# Mutating a nanobody against the bacterial UPF0102 protein GXX51_04460

The starting design was a 122-residue nanobody (VHH) that lay across a helix and a neighboring strand of the bacterial UPF0102 protein GXX51_04460. All structures and outcomes here came from computer prediction, with nothing measured in a lab.

Target sequence (possibly one domain of the protein): MTASSKNLGAQGEELAARYLSACGYVILERNYRSPGGEIDIIAQDGAATCFIEVKTRRSLAYGQPGEHITREKRRRIIRSAISYLSKRGAAAATRACRFDVVYVIFDGATPGDEPRIELVRNAFTL

Starting nanobody: QVQLVESGGGLVQAGGSLRLSCAASGRTDSIAYNGWFRQAPGKERDIVAAIYGSGGSIYYADSVKGRFTISRDNAKNTVYLQMNSLKPEDTAVYYCNAVGDGGSGKLYLFSWGQGTQVTVSS

Structure prediction before any mutation:
Amino acid sequence: MTASSKNLGAQGEELAARYLSACGYVILERNYRSPGGEIDIIAQDGAATCFIEVKTRRSLAYGQPGEHITREKRRRIIRSAISYLSKRGAAAATRACRFDVVYVIFDGATPGDEPRIELVRNAFTL
Amino acid sequence: QVQLVESGGGLVQAGGSLRLSCAASGRTDSIAYNGWFRQAPGKERDIVAAIYGSGGSIYYADSVKGRFTISRDNAKNTVYLQMNSLKPEDTAVYYCNAVGDGGSGKLYLFSWGQGTQVTVSS
């Protein structure tokens, strides 16, 4: 282990935020917490407010990006998204939204080099 | 594209009961989530209860478990919150919300009602 899993996760989140910005997303908030759960990144992509889960992986252990988000995790994300929108007042009474996932993969293929980053738009449905 | 109207609020003494209704109109056939939130004076809007999709899974905040019941009548496009054993700390504006398909792939529309006041006196 070159770094703890906690340190790797924080590193992955920062890389994801930078990657999203480079893709034209406007970062609105990070590490949003509510009684119902939490959301790693909230960002605007055009007309859509995106609620984004960041998944950090070591490629040494497992296969491809695209792993399912469990039904329970999806429910927590949606509850937190609703909490976030509720604090925006009446102007957010109807808002177009999307759920994305960013995979950050430290696969060791290029030691000391950048990890692979994969953005999956519309990664799951409710 | 979904309009929500809450009703059933009012003044009630502690220990009493109220039943809130949230009537939906518009594109109601695509609703995947219904929830109740509340906002007490000076506080943030917090989740109270939620009911999900075709499975009907239900969530309750710890502060209302055993006292409040969420239900949905699909024939009437209405979601209910039965509130029993009411306490003064339940005093708040209660809002319903819905999340549904926005008709553009997987874009979702989050909709809120205007709110209904619940006041619980000691």

Numbering runs sequentially along each chain, without an antibody scheme. The binder's Y33, F37, V99, F110 and W112 gathered around I82 on the target helix, while CDR2 faced the target's R75 and R79. CDR3 ran alongside the strand, with backbone hydrogen bonds from binder Y108 and F110 to target C97 and R95. Framework E44 formed a salt bridge with target K87.

## F110L

F110 in CDR3 touched the target's I78, A81, I82, L85, C97 and F99. The predicted outcome of swapping it for leucine was tighter engagement, and this variant became the working design.

L110 kept target I82, L85 and the backbone bond to R95. Elsewhere, binder F37, Y52 and Y108 gained contacts with target S83, R79 and C97, respectively, while binder N97 lost I82. A smaller hydrophobic side chain may have let its neighbors settle closer.

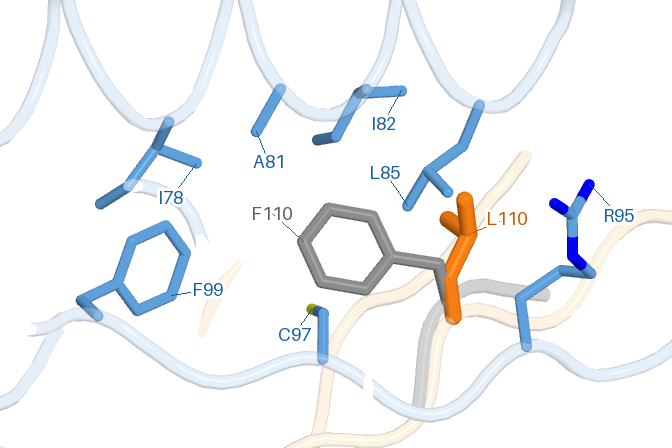
F110L, with the old side chain in gray, the new one in orange, and target I78, A81, I82, L85, R95, C97 and F99 in blue. Dashes in these pictures mark polar contacts in a single prediction; the discussion ignores those that don't recur across predictions.

## Y52T

Y52 in CDR2 rested against the target's R75 and R79 and hydrogen-bonded to R79. Threonine here was a large predicted step back from the working design, so tyrosine stayed.

The variant could not be placed reliably on the target. Threonine has a hydroxyl too, but probably lacked the reach and the flat ring that suit arginine side chains.

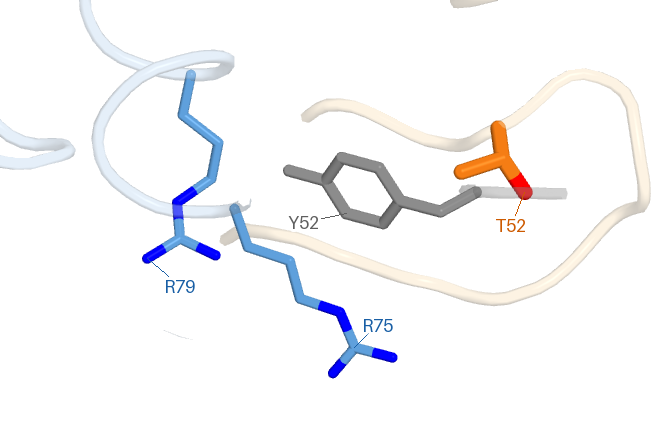
Y52T beside target R75 and R79.

## K106G

Next came K106 in CDR3, which had no consistent target contact in the working design. Glycine enhanced predicted binding and was carried forward.

G106 only grazed the target's C97, R98 and N122, too little to explain the gain. Removing a positive charge near target R98, or allowing the loop to bend more freely, might have helped.

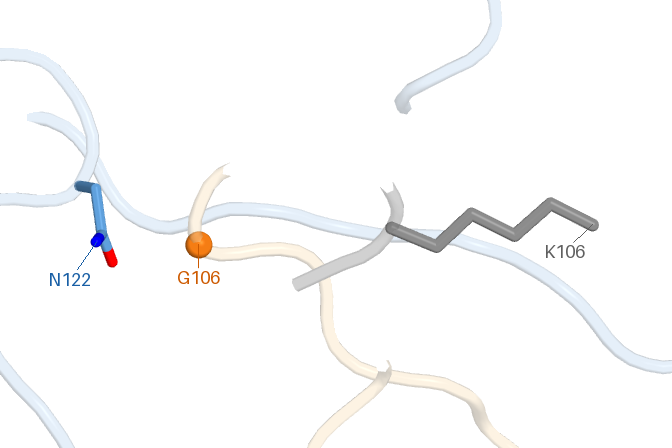
K106G near target N122, with the old binder superimposed on the new pose.

## D101E

D101, also in CDR3, made no lasting contact with the target. The computed effect of lengthening it to glutamate was roughly neutral, and the mutation was not kept.

E101 found no steady partner either. The same charge on a slightly longer arm presumably mattered little away from the interface.

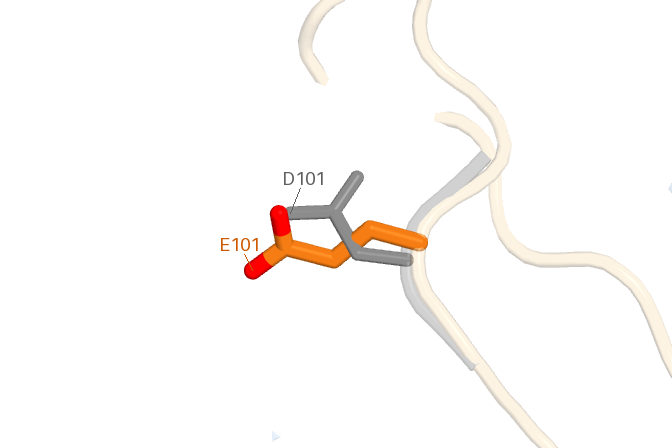
D101E, with no target residue near enough to draw.

## V99L

The binder's V99 in CDR3 leaned on I78 and I82 of the target helix. Relative to the working design, the leucine variant was predicted to bind better, and it took over, carrying F110L and K106G with it.

L99 contacted the target's F99 and L126 instead. Its extra length probably let it fill hydrophobic space toward the strand and C-terminus, while binder Y33 still covered the two isoleucines.

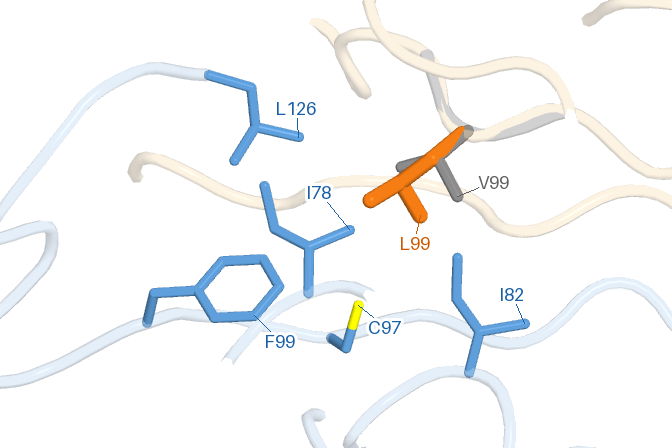
V99L among target I78, I82, C97, F99 and L126.

## I58T

I58 in CDR2 had no stable contact with the target. The modelled outcome of putting threonine there was essentially no change, so isoleucine remained.

T58 also stayed clear of the target, though the binder's adjacent S57 stopped nestling against target R75. Both isoleucine and threonine are β-branched, which may have preserved the local backbone.

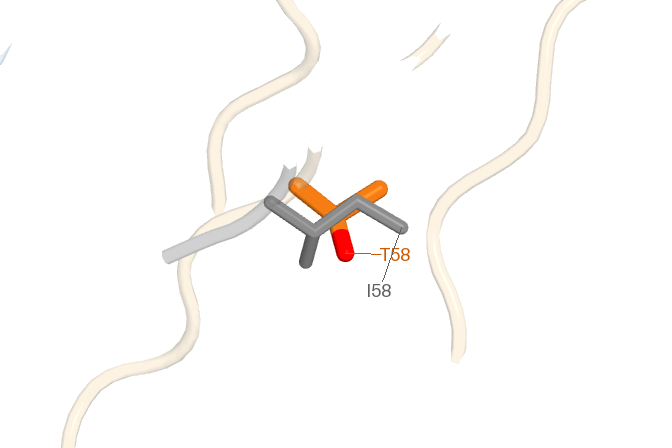
I58T, with no target residue within drawing range.

## A32V

A32 in CDR1 touched the target's terminal L126. Valine came out about level with the working design in predicted binding and was not adopted.

V32 touched the same leucine, while binder W112 lost its contact with target A91. There seemed to be room for the added bulk, but it reached no new partner.

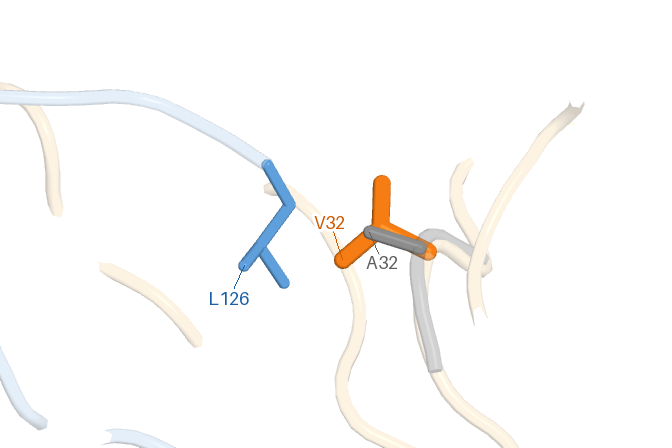
A32V next to target L126.

## S57D

S57 in CDR2 lay against the target's R75 and hydrogen-bonded to it. Aspartate left computed binding largely unaffected, and serine was retained.

D57 stayed against target R75 and formed salt bridges with both it and R71. That looks attractive, but exposed ion pairs compete with water, and the cost of desolvating the charges may have cancelled the benefit.

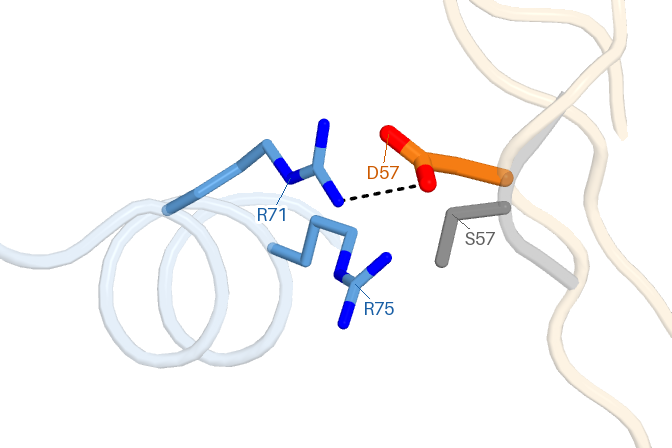
S57D with target R71 and R75.

## G105L

G105 in CDR3 just brushed the target's R98 and N122. The predicted effect of leucine on binding was about neutral, so the working design stood.

L105 made a backbone hydrogen bond to target N122. Its side chain found no steady contact, suggesting that this edge of the site offered little for a hydrophobic group to bury against.

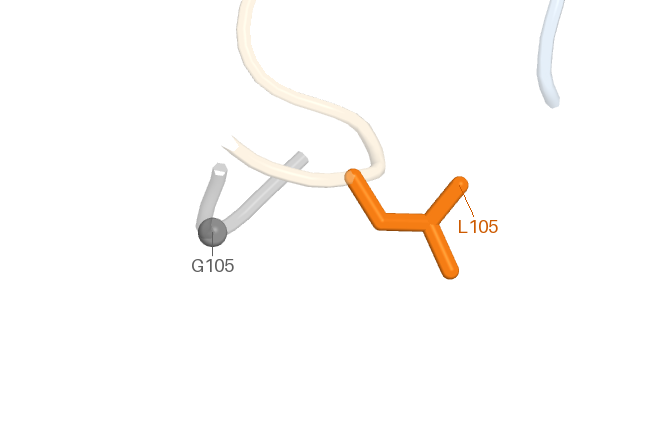
G105L, with the old binder superimposed on the new pose and no target residue close enough to draw.

## G105H

The same glycine, lightly touching target R98 and N122, was then changed to histidine. This variant was expected to bind about as well as the working design and was set aside.

H105 only skimmed those same residues. With glycine, leucine and histidine faring alike, the position appeared to be peripheral and tolerant.

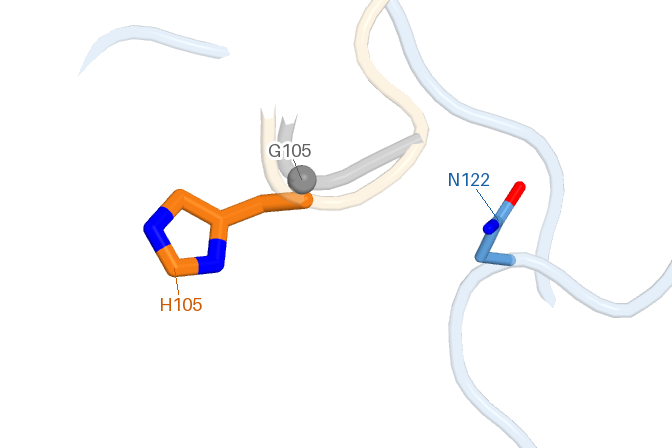
G105H near target N122.

## L110K

The binder's L110 sat against the target's I82 and L85, with its backbone bonded to R95. The predicted outcome of introducing lysine was a severe loss, and the mutation was dropped.

No dependable binding pose emerged. Phenylalanine and leucine had both been accommodated here, so the likely problem was forcing a charge into a hydrophobic patch.

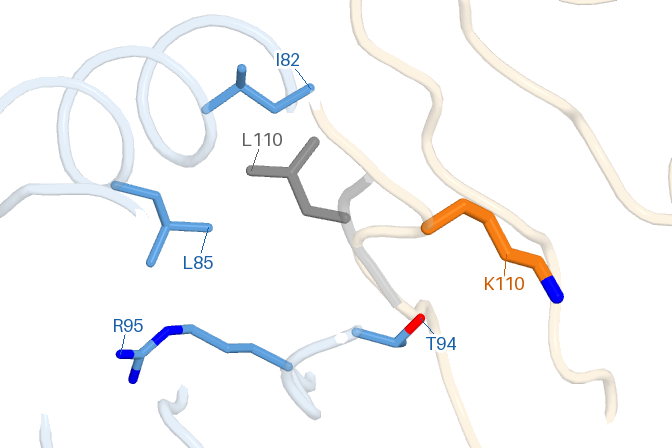
L110K with target I82, L85, T94 and R95.

## Y108I

Y108 in CDR3 paired its backbone with target C97, pressed against target F99 and L126, and hydrogen-bonded to the backbone of L126. Isoleucine fell far behind the working design in the prediction and was discarded.

The variant had no convincing placement on the target. Isoleucine is hydrophobic and suits strands, but it probably could not replace tyrosine's broad ring and hydrogen-bonding tip.

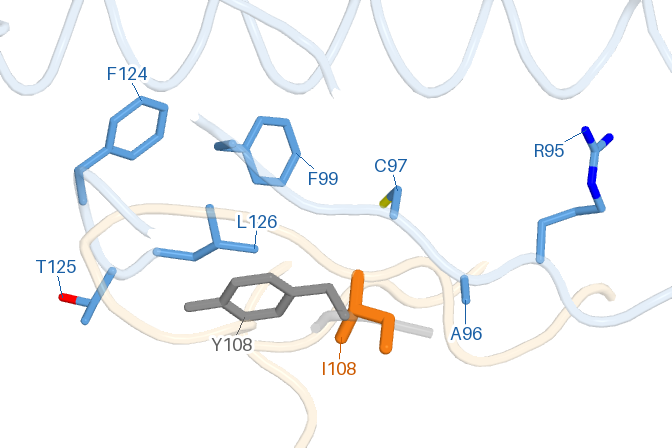
Y108I superimposed on the earlier design's pose, with target R95, A96, C97, F99, F124, T125 and L126.

## Y52N

By now the binder's Y52 contacted target R75 and I78, and hydrogen-bonded to R79 and the backbone of R75. Asparagine sharply diminished predicted binding, so it was not kept.

The nanobody took up a different pose, in which N52 had no consistent target contact. As with threonine, a short polar group apparently could not substitute for the aromatic ring.

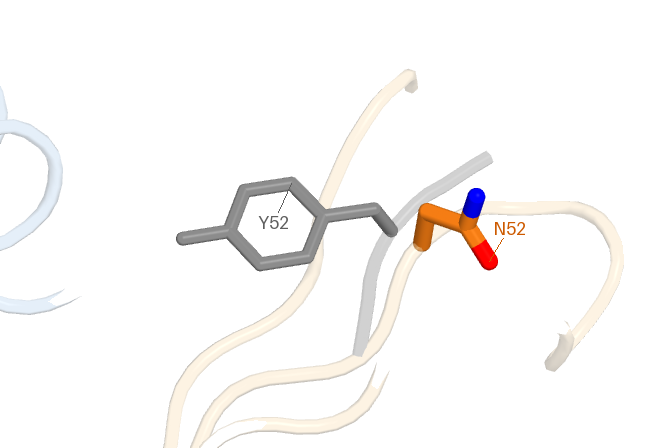
Y52N, with the old binder superimposed on the new pose and no target residue near enough to show.

## Y59P

Y59 in CDR2 lay against the target's R79. The computed effect of proline was strongly negative, and tyrosine stayed.

The pose changed, with P59 touching target R75 and its backbone hydrogen-bonding to R79. Proline removes the ring and the backbone NH and also constrains the chain, so either lost packing or a distorted binder strand could have been responsible.

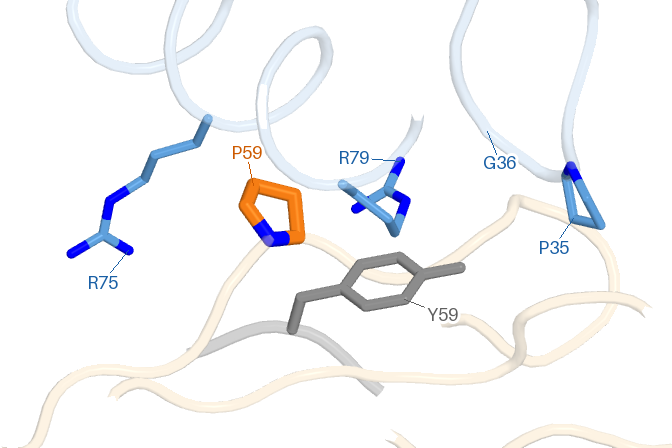
Y59P with target P35, G36, R75 and R79.

## Y108V

Binder Y108, still bonded to the backbones of target C97 and L126 and in contact with F99 and L126, was next replaced by valine. Relative to the working design, this variant was predicted to bind much worse and was rejected.

Again the binding pose was uncertain. Valine, like isoleucine, could in principle keep the backbone pairing, which suggests that the tyrosine side chain itself mattered.

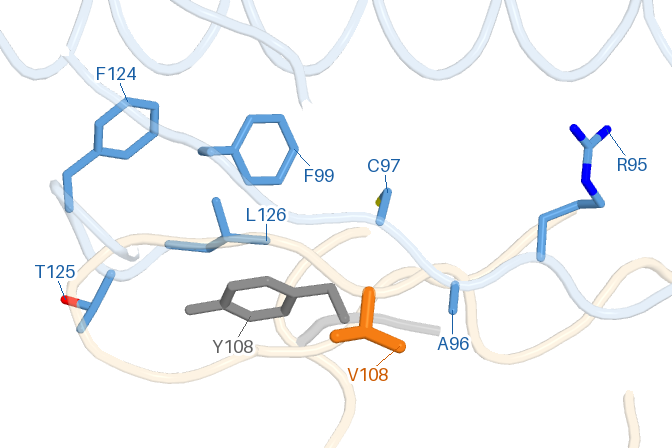
Y108V superimposed on the earlier design's pose, with target R95, A96, C97, F99, F124, T125 and L126.

## L109I

L109 in CDR3 rested on the target's T94 and A96. The predicted outcome of switching to isoleucine was no real change, and leucine was retained.

I109 covered the same residues, while binder W112 lost contact with target A91. These small target side chains probably made a shallow surface that accepted either isomer.

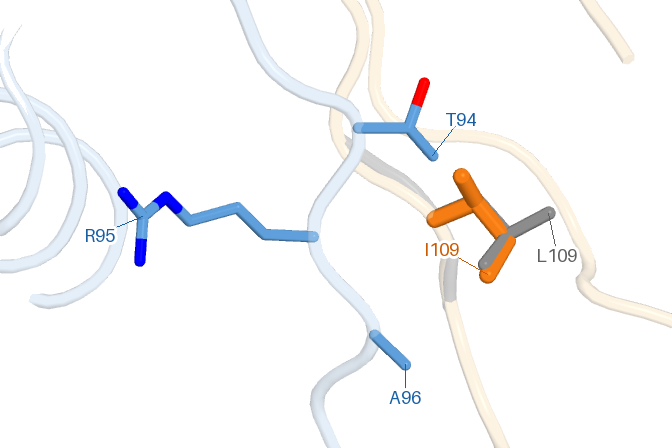
L109I beside target T94, R95 and A96.

## Y52D

Binder Y52, touching target R75 and I78 and hydrogen-bonded to R75 and R79, was changed to aspartate. Predicted binding dropped far below that of the working design, which stayed as it was.

The nanobody adopted another pose, leaving D52 without a stable target contact. Even a charge complementary to the arginines did not compensate, consistent with threonine, asparagine and aspartate all lacking tyrosine's reach and surface.

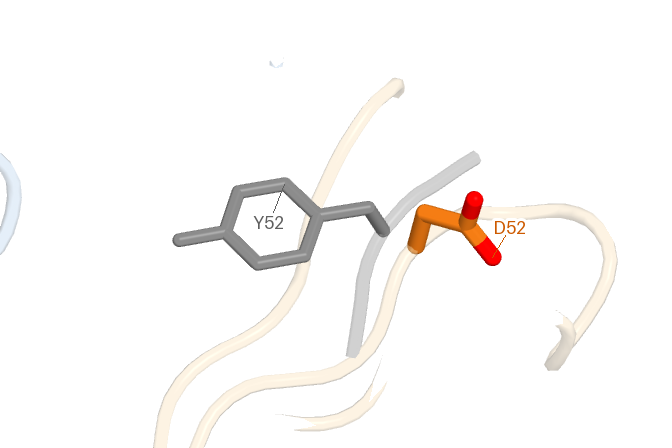
Y52D, with the old binder superimposed on the new pose and no target residue close enough to appear.

## The final design and what this target wants

The best design combined F110L, K106G and V99L. It was predicted to bind far better than the starting nanobody, with moderate confidence in the modelled interface.

Final nanobody: QVQLVESGGGLVQAGGSLRLSCAASGRTDSIAYNGWFRQAPGKERDIVAAIYGSGGSIYYADSVKGRFTISRDNAKNTVYLQMNSLKPEDTAVYYCNALGDGGSGGLYLLSWGQGTQVTVSS

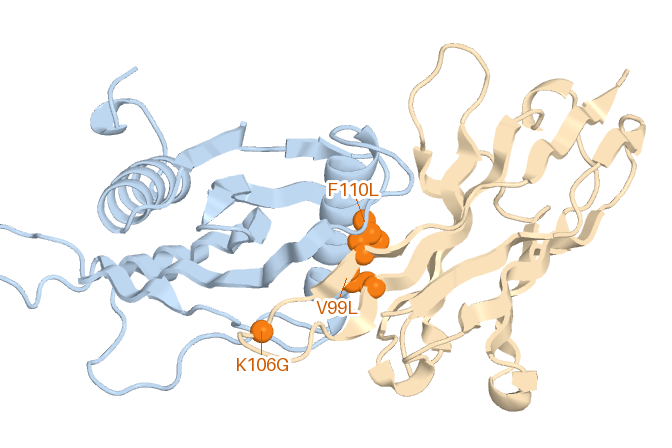
The final complex, with the target in pale blue, the binder in pale orange, and side chains that differ from the start as orange spheres.

The predictions favored hydrophobic coverage of the target's I78, I82, L85, F99 and L126, alongside backbone pairing with its R95 and C97. On the binder, leucine did better than phenylalanine at 110 and valine at 99, so fit seemed to count for more than size. Binder Y33, F37 and W112 also covered the helix, but were never varied.

They also favored tyrosine at binder 108, against target F99 and L126, and at 52 and 59, against the helix's arginines, though only proline was tried at 59. Glycine was preferred to lysine at binder 106, while the mutations at 32, 57, 58, 101, 105 and 109 made little difference, even when they added salt bridges. The changes to avoid, by these predictions, were lysine at 110, short polar or acidic residues at 52, β-branched aliphatic residues at 108, and proline at 59.